# Designing a nanobody against a dinitrogenase iron-molybdenum cofactor biosynthesis-like domain

A phenylalanine sits in a largely polar loop of the target, a protein with a dinitrogenase iron-molybdenum cofactor biosynthesis-like domain. The binder facing this loop is a nanobody of 118 residues.

Target sequence: MKICITSRGTDLFSQCDPRFGRCPYFVIVDHDSMSFEALENPGPLAEGGAGIKAAQALTALNVDVLLTGNMGPNASSVLDAAGIKVYTGIEGTVEDTVSQYRKGQLDLIGDATTSTQHKINSGSKPELSGPKCNKRQ

Starting nanobody: EVQLVESGGGVVQPGGSLRLSCAASGFTSSTYGDAWYRQAAGIERELIASWSNDGSISYVDSVKGRFTISRDNSENTMYLQMNSLRAEDTGLYYCARIDSSGVGRVYWGQGTLVTVSS

The predicted pose of the binder on its target:
């Protein structure tokens, strides 16, 4: 099982980044071995639709799970269509977020599919809430 | 080949101090992160202190202000200074190194036992 974590850096001890479209890196972890790769997120270079650009890039990877902060409804729809499970509420290092996932301490965006279509109603930008990834510094 | 060897564990009273060492050998990459994990009996191994490959240092809240991670790159050794030890700090302490060149991997030491008892 491959897990993607939105990250500020390139290894398991880097701080996670709650911004799906704007984080600098995706860290892709093999859950069983904890081997990993870091990839640059193309979203920050997008002139608009950073979340969509990031989601399209992620669907090209053989990823089963995404751990991140907030996500817009359009990006969520792309990942849902690709069969990628999305969890939010990440804190700490990349390794901490994998631990939180194992312990069931993250929030699955299952409800986002139902409510996301109605949340497109303007003004709602939950992915713009402040980062939670600095608790370990 | 590659090897991590912990030392410095032992029995101390609450409020005491210990310094753990982790000697690394056989690693050829210049891009790595280092960490200490702790495992109490019957509990999953917990990351408690880390030094990422970009130089960022992190601690879990329960050890902040009491534990300090450090390195001596000339000796290829990582340390954990543990002050103001508490009974809940009892456990096996593991050092870990990640090699970030290519596909990243985590390498583990065998652990050193720390017992804090009154």
């Amino acid at each position: 099982m491959k897990i993607c974590i939105t990250s500020r850096g390139t290894d398991l001890f880097s701080q996670c980044d709650p911004r799906f479209g704007r984080c600098p890196y995706f860290v892709i972890v093999d859950h069983d071995s904890m081997s990993f790769e870091a990839l640059e997120n193309p979203g920050p270079l997008a002139e608009g639709g950073a979340g969509i650009k990031a989601a399209q890039a992620l669907t090209a990877l053989n990823v089963d799970v995404l751990l991140t902060g907030n996500m817009g409804p359009n990006a969520s729809s792309v990942l849902d269509a690709a069969g990628i499970k999305v969890y939010t509420g990440i804190e700490g290092t990349v390794e901490d977020t994998v631990s939180q996932y194992r312990k069931g301490q993250l929030d699955l965006i299952g409800d986002a599919t139902t409510s996301t279509q109605h949340k497109i109603n303007s003004g709602s930008k939950p992915e713009l809430s402040g980062p939670k990834c600095n608790k370990r510094q | 080949e590659v090897q991590l060897v912990e030392s410095g564990g032992g029995v101390v009273q609450p409020g005491g101090s210990l310094r753990l060492s982790c000697a690394a050998s056989g690693f050829t990459s210049s891009t790595y992160g280092d960490a200490w994990y702790r495992q109490a009996a019957g509990i999953e191994r917990e990351l408690i202190a880390s030094w990422s490959n970009d130089g960022s240092i992190s601690y879990v809240d329960s050890v902040k202000g009491r534990f300090t991670i450090s390195r001596d790159n000339s000796e290829n050794t990582m340390y954990l200074q543990m002050n103001s030890l508490r009974a809940e700090d009892t456990g096996l302490y593991y050092c870990a190194r990640i090699d970030s060149s290519g596909v990243g991997r985590v390498y583990w030491g065998q652990g050193t036992l720390v017992t804090v008892s009154s």

All structures and outcomes here come from computation, not measurement. Numbering runs sequentially along each chain, without an antibody scheme.

In the starting model, the target's Phe13 meets the binder's Ala35, Tyr37, Ser50, Ser52 and Ile98. Each design makes one replacement in the template, the best nanobody so far, and is compared with it.

## 1. Ser52Asn

How does Ser52Asn affect the favourability of binding?

Prediction: It goes down. In CDR2, Ser52 rests against the target's Phe13, whereas the asparagine design cannot be placed reliably. The larger amide may not fit beside the ring.

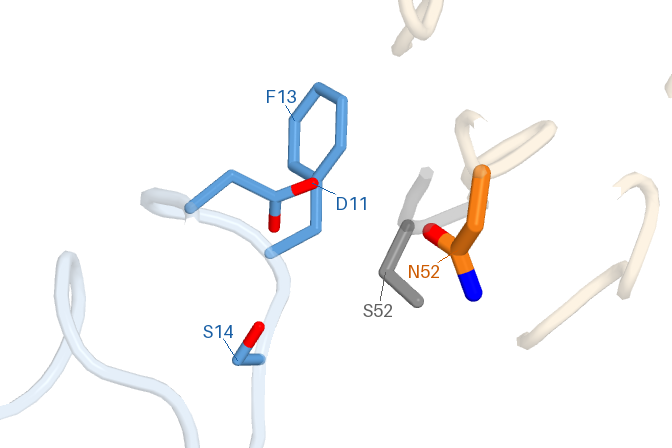
Ser52Asn, with the old side chain in gray, the new one in orange, and target Asp11, Phe13 and Ser14 in blue. The close-ups each come from a single predicted structure, whose polar contacts are dashed; the text follows the consensus of the predictions, so the two can differ.

## 2. Ser56Tyr

If built, would Ser56Tyr bind better than the template?

Prediction: Most likely, and by a wide margin. Ser56 in CDR2 makes no lasting target contact, while tyrosine reaches the target's Ser14 and Gln15. Its broad ring probably covers loop surface that serine is too short to touch. Elsewhere, binder Leu47 gains contact with target Glu95, and binder Ser58 loses its hydrogen bond to Gln15. This design becomes the template.

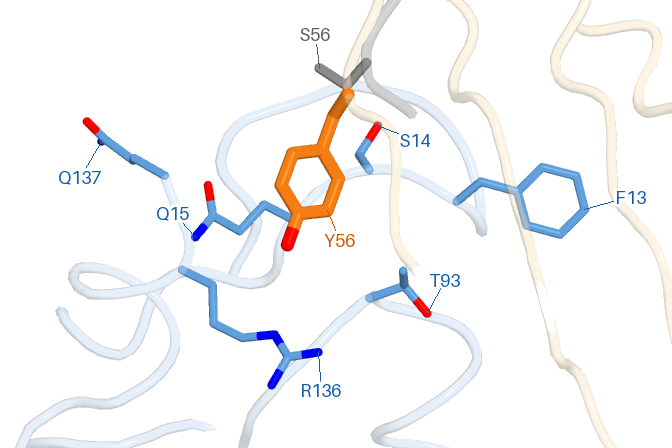
Ser56Tyr, with target residues including Phe13, Ser14 and Gln15.

## 3. Gly33Ile

Should Gly33Ile be avoided?

Prediction: Yes, expected binding drops sharply. Gly33 in CDR1 only grazes the target's Asp11 and Phe13, and isoleucine leaves no dependable model of the complex. A branched side chain probably lacks room so near the loop.

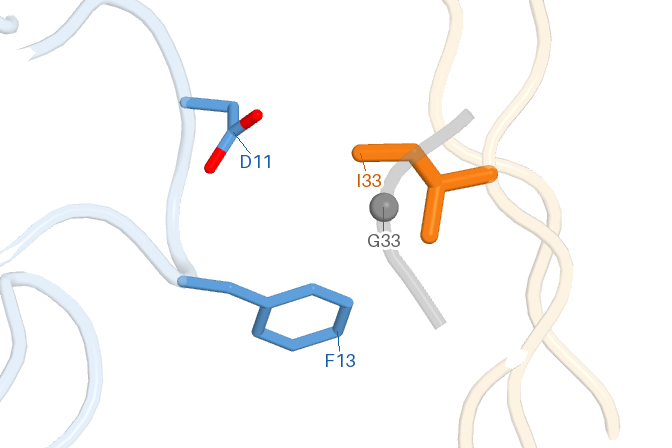
Gly33Ile beside target Asp11 and Phe13.

## 4. Ser50Ile

What does Ser50Ile do to the favourability of binding?

Prediction: It falls steeply. Ser50 in CDR2 lies against the target's Phe13, but with isoleucine the binding arrangement becomes uncertain. Although hydrophobic side chains generally suit aromatic partners, this one may occupy space the ring needs.

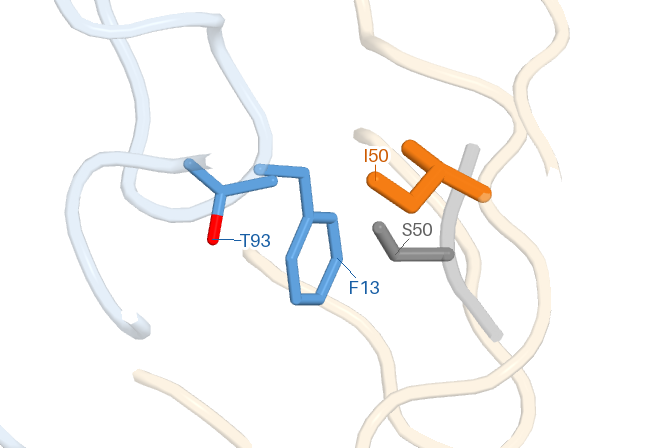
Ser50Ile with target Phe13 and Thr93.

## 5. Tyr56Glu

Would a Tyr56Glu design beat the template?

Prediction: Probably not; it would fall far short. The ring that meets the target's Ser14 and Gln15 is gone, and no convincing pose emerges. Flexible, charged glutamate is costly to remove from water and seems a poor substitute for a flat packing surface.

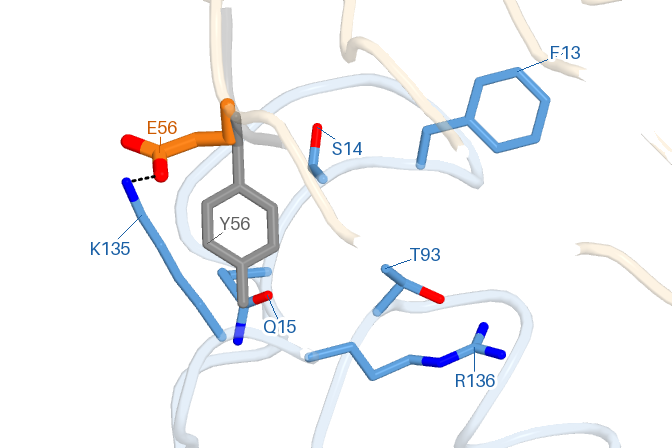
Tyr56Glu, with target residues including Ser14, Gln15 and Thr93.

## 6. Asp34Phe

Is Asp34Phe a replacement to avoid?

Prediction: No, it improves modelled binding. Both residues at this CDR1 position only brush the target's Phe13, so the contacts do not explain the gain. An effect on the binder's own structure is possible. Phe34 joins Tyr56 in the template.

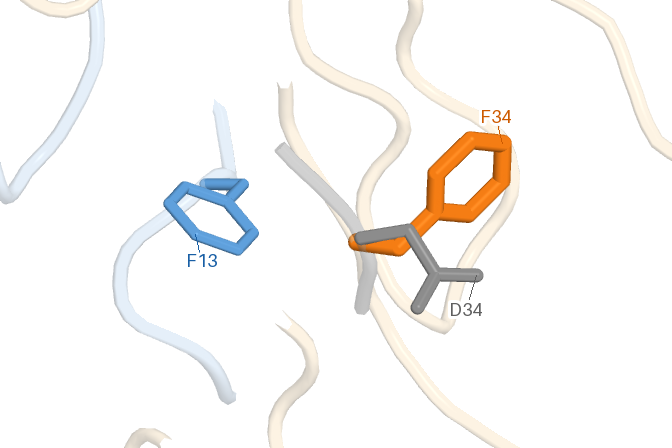
Asp34Phe near target Phe13.

## 7. Tyr56Arg

How does the favourability of binding respond to Tyr56Arg?

Prediction: It declines greatly. Tyrosine's packing against the target's Ser14 and Gln15 gives way to a positive charge near target Arg8, and binder Ser52 loses contact with Ser14. Repulsion may contribute, but glutamate also fares badly, so the missing ring is the likelier common cause.

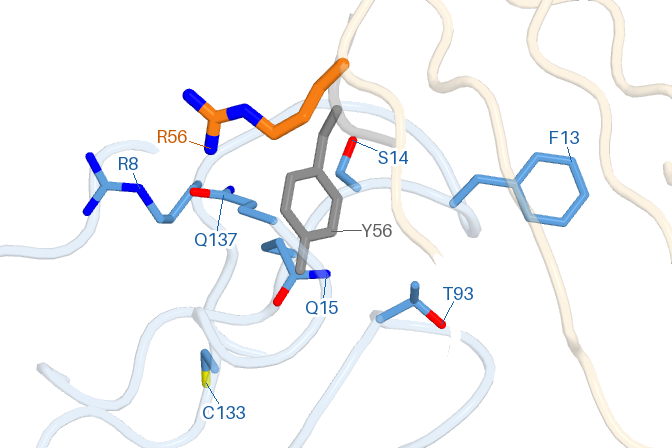
Tyr56Arg, with target residues including Arg8, Ser14 and Gln15.

## 8. Asp54Thr

If made, would Asp54Thr outperform the template?

Prediction: Probably not; weaker binding is expected. Asp54 in CDR2 skims the target's Arg8, Gly9 and Ser14, while threonine holds no consistent contact. Binder Tyr37 also stops packing against target Glu95. Aspartate may offer a loose attraction to Arg8 that neutral threonine cannot.

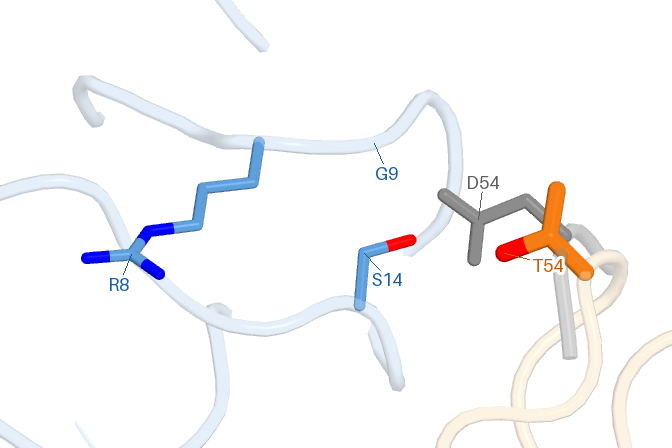
Asp54Thr with target Arg8, Gly9 and Ser14.

## 9. Tyr59Gln

Should Tyr59Gln be ruled out?

Prediction: Not necessarily; it is about neutral. Tyr59 in CDR2 lightly touches the target's Lys135, and glutamine meets the neighbouring Arg136 just as faintly. Neither contact seems to matter much. The template keeps tyrosine.

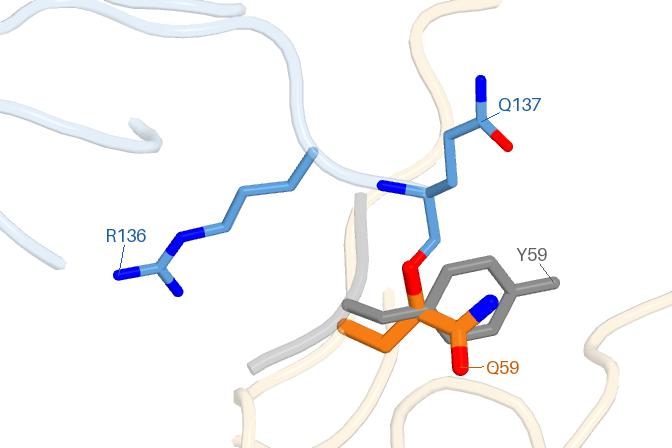
Tyr59Gln with target Arg136 and Gln137.

## 10. Gly104Val

How is the favourability of binding affected by Gly104Val?

Prediction: It drops a long way. In CDR3, Gly104 forms a backbone-to-backbone hydrogen bond with Phe36 in a target strand. The valine design has no trustworthy pose. A side chain may obstruct this close approach or disfavour the backbone shape it requires.

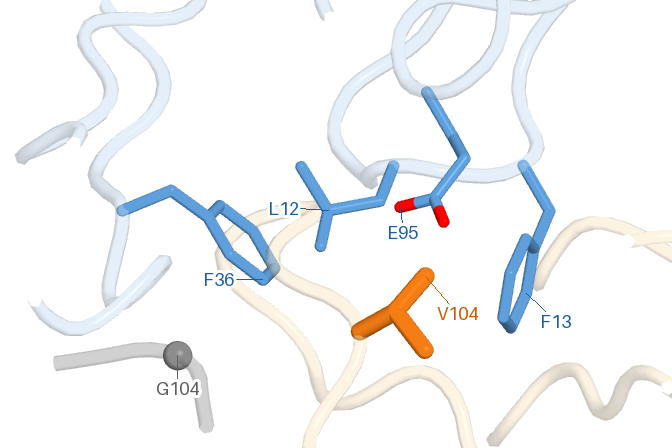
Gly104Val laid onto the template's pose, with target Leu12, Phe13, Phe36 and Glu95.

## 11. Tyr56Ser

Would Tyr56Ser bind more tightly than the template?

Prediction: Probably not; it would trail far behind. Serine gives up the packing against the target's Ser14 and Gln15, and binder Ser52 also parts from Ser14. Binder Ser58 regains its hydrogen bond to Gln15, which apparently cannot make up for the ring.

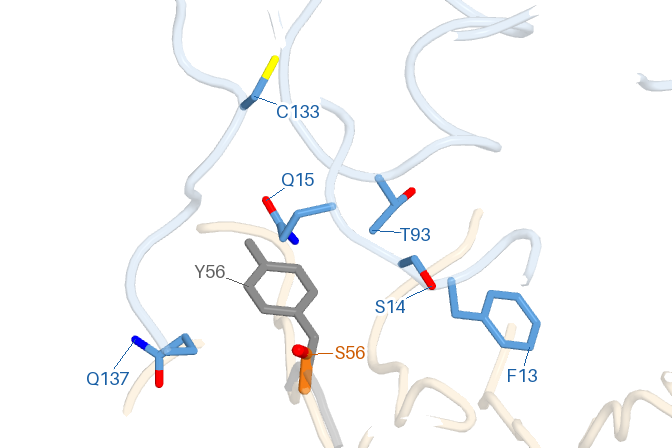
Tyr56Ser, with target residues including Phe13, Ser14 and Gln15.

## 12. Ile98Leu

Should Ile98Leu be avoided?

Prediction: No, computed binding strengthens. At this CDR3 position, both isomers contact the target's Asp11, Leu12, Phe13 and Phe36, so the partners alone do not explain the difference. Leucine branches farther from the backbone and may fit this mostly hydrophobic patch more comfortably. Leu98 enters the template.

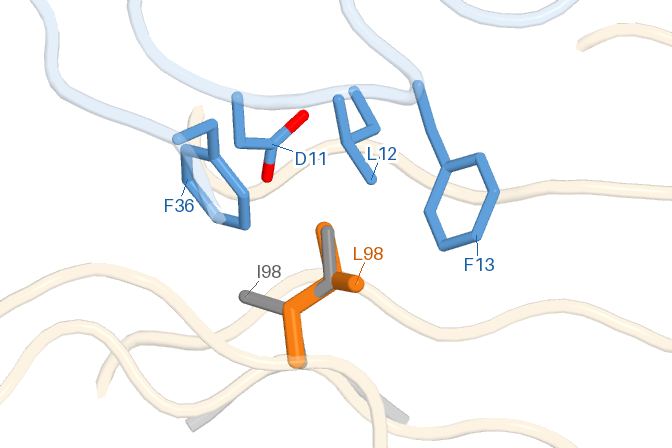
Ile98Leu among target Asp11, Leu12, Phe13 and Phe36.

## 13. Asn53Trp

What happens to the favourability of binding with Asn53Trp?

Prediction: It falls sharply. Asn53 in CDR2 hydrogen-bonds to the target's Thr10, and has both packing and a backbone hydrogen bond with Asp11. Tryptophan retains only the backbone bond. A compact amide seems better matched to this polar stretch than a bulky indole.

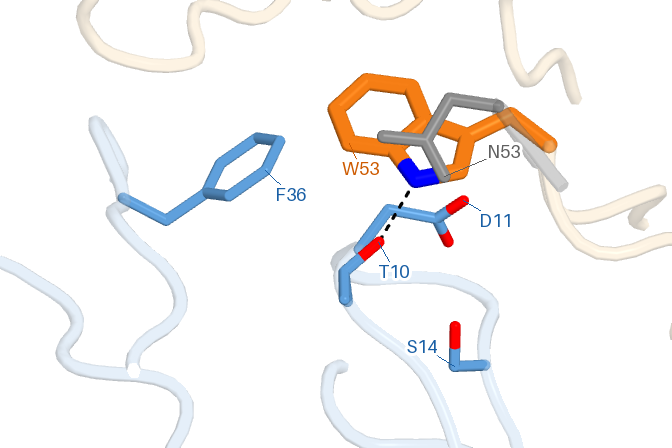
Asn53Trp with target Thr10, Asp11, Ser14 and Phe36.

## 14. Gly104His

If built, would Gly104His beat the template?

Prediction: Probably not; much weaker binding is expected. Histidine keeps the backbone hydrogen bond to the target's Phe36 and adds packing against it, so the contacts do not account for the loss. Together with valine, it suggests that CDR3 needs glycine's small size or backbone freedom here.

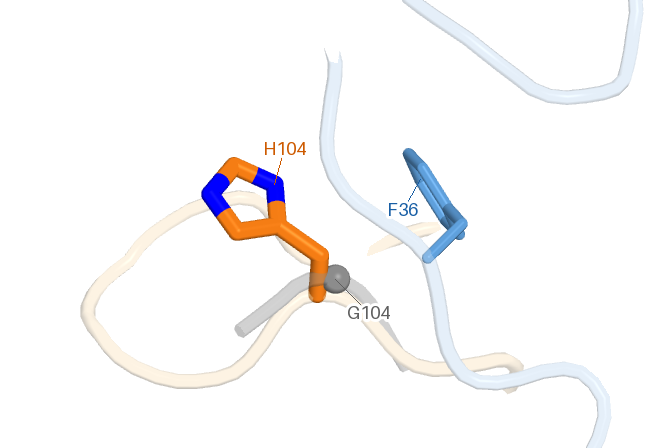
Gly104His beside target Phe36.

## 15. Leu98Phe

Is Leu98Phe one to avoid?

Prediction: Yes, modelled binding suffers greatly. Phenylalanine still meets the target's Asp11, Phe13 and Phe36 but loses Leu12. The larger, rigid ring probably cannot follow the contours that leucine fills.

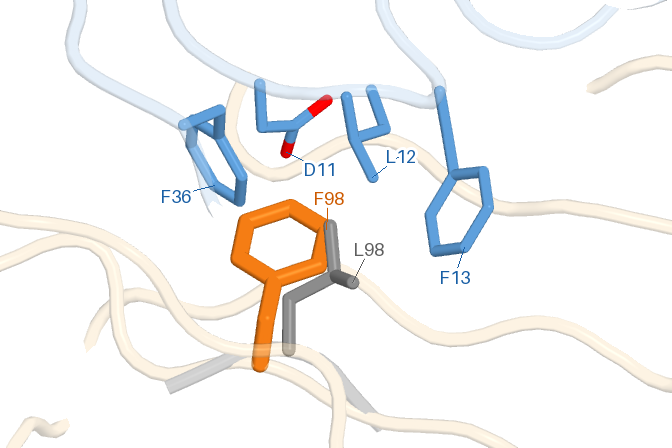
Leu98Phe among target Asp11, Leu12, Phe13 and Phe36.

## 16. Leu98His

How does Leu98His change the favourability of binding?

Prediction: It goes down. Histidine keeps contact with the target's Asp11, Phe13 and Phe36 and adds a hydrogen bond to Asp11, but also loses Leu12. Binder Tyr37 loses contact with Phe13, while binder Tyr56 gains target Gln137. The hydrogen bond may soften the penalty relative to phenylalanine, yet both rings appear less suitable than an aliphatic side chain.

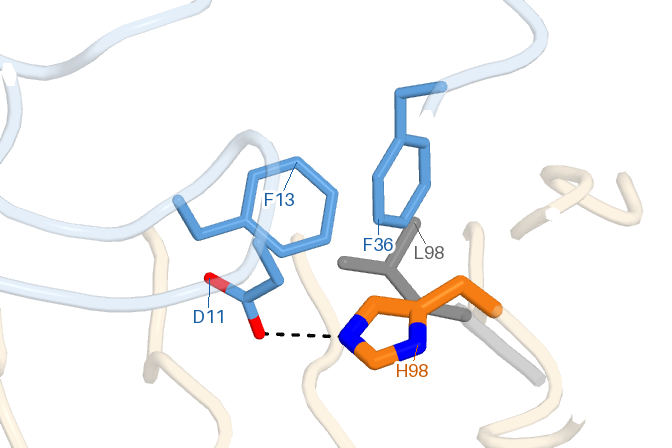
Leu98His, with the template laid onto the new pose beside target Asp11, Phe13 and Phe36.

## What the target wants from a binder

The best design carries Asp34Phe, Ser56Tyr and Ile98Leu, and is predicted to bind far better than the starting nanobody, with a confidently modelled interface.

Final nanobody: EVQLVESGGGVVQPGGSLRLSCAASGFTSSTYGFAWYRQAAGIERELIASWSNDGYISYVDSVKGRFTISRDNSENTMYLQMNSLRAEDTGLYYCARLDSSGVGRVYWGQGTLVTVSS

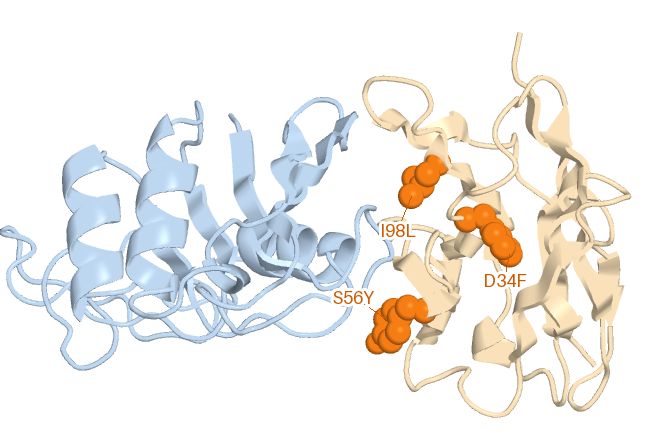
The final complex, with the target in pale blue, the binder in pale orange and the side chains that differ from the start as orange spheres.

The predictions favour a binder that surrounds the target's Phe13 with small residues at 35, 50 and 52, alongside Tyr37 and an aliphatic residue at 98. Leucine does best among those tried at 98, where it also reaches target Leu12 and Phe36. Along the polar parts of the target loop, they favour binder Tyr56 against Ser14 and Gln15, binder Asn53 bonded to Thr10 and Asp11, and binder Asp54 near Arg8.

Binder Gly104 pairs with the backbone of target Phe36, while framework Tyr37 and Leu47 meet the target's helical Glu95, the tyrosine adding a hydrogen bond. Phenylalanine is preferred to aspartate at binder position 34 despite little contact, and position 59 tolerates glutamine.

The predictions disfavour extra bulk at binder positions 33, 50, 52, 53 and 104, threonine at 54, serine or charged residues at 56, and aromatic rings at 98.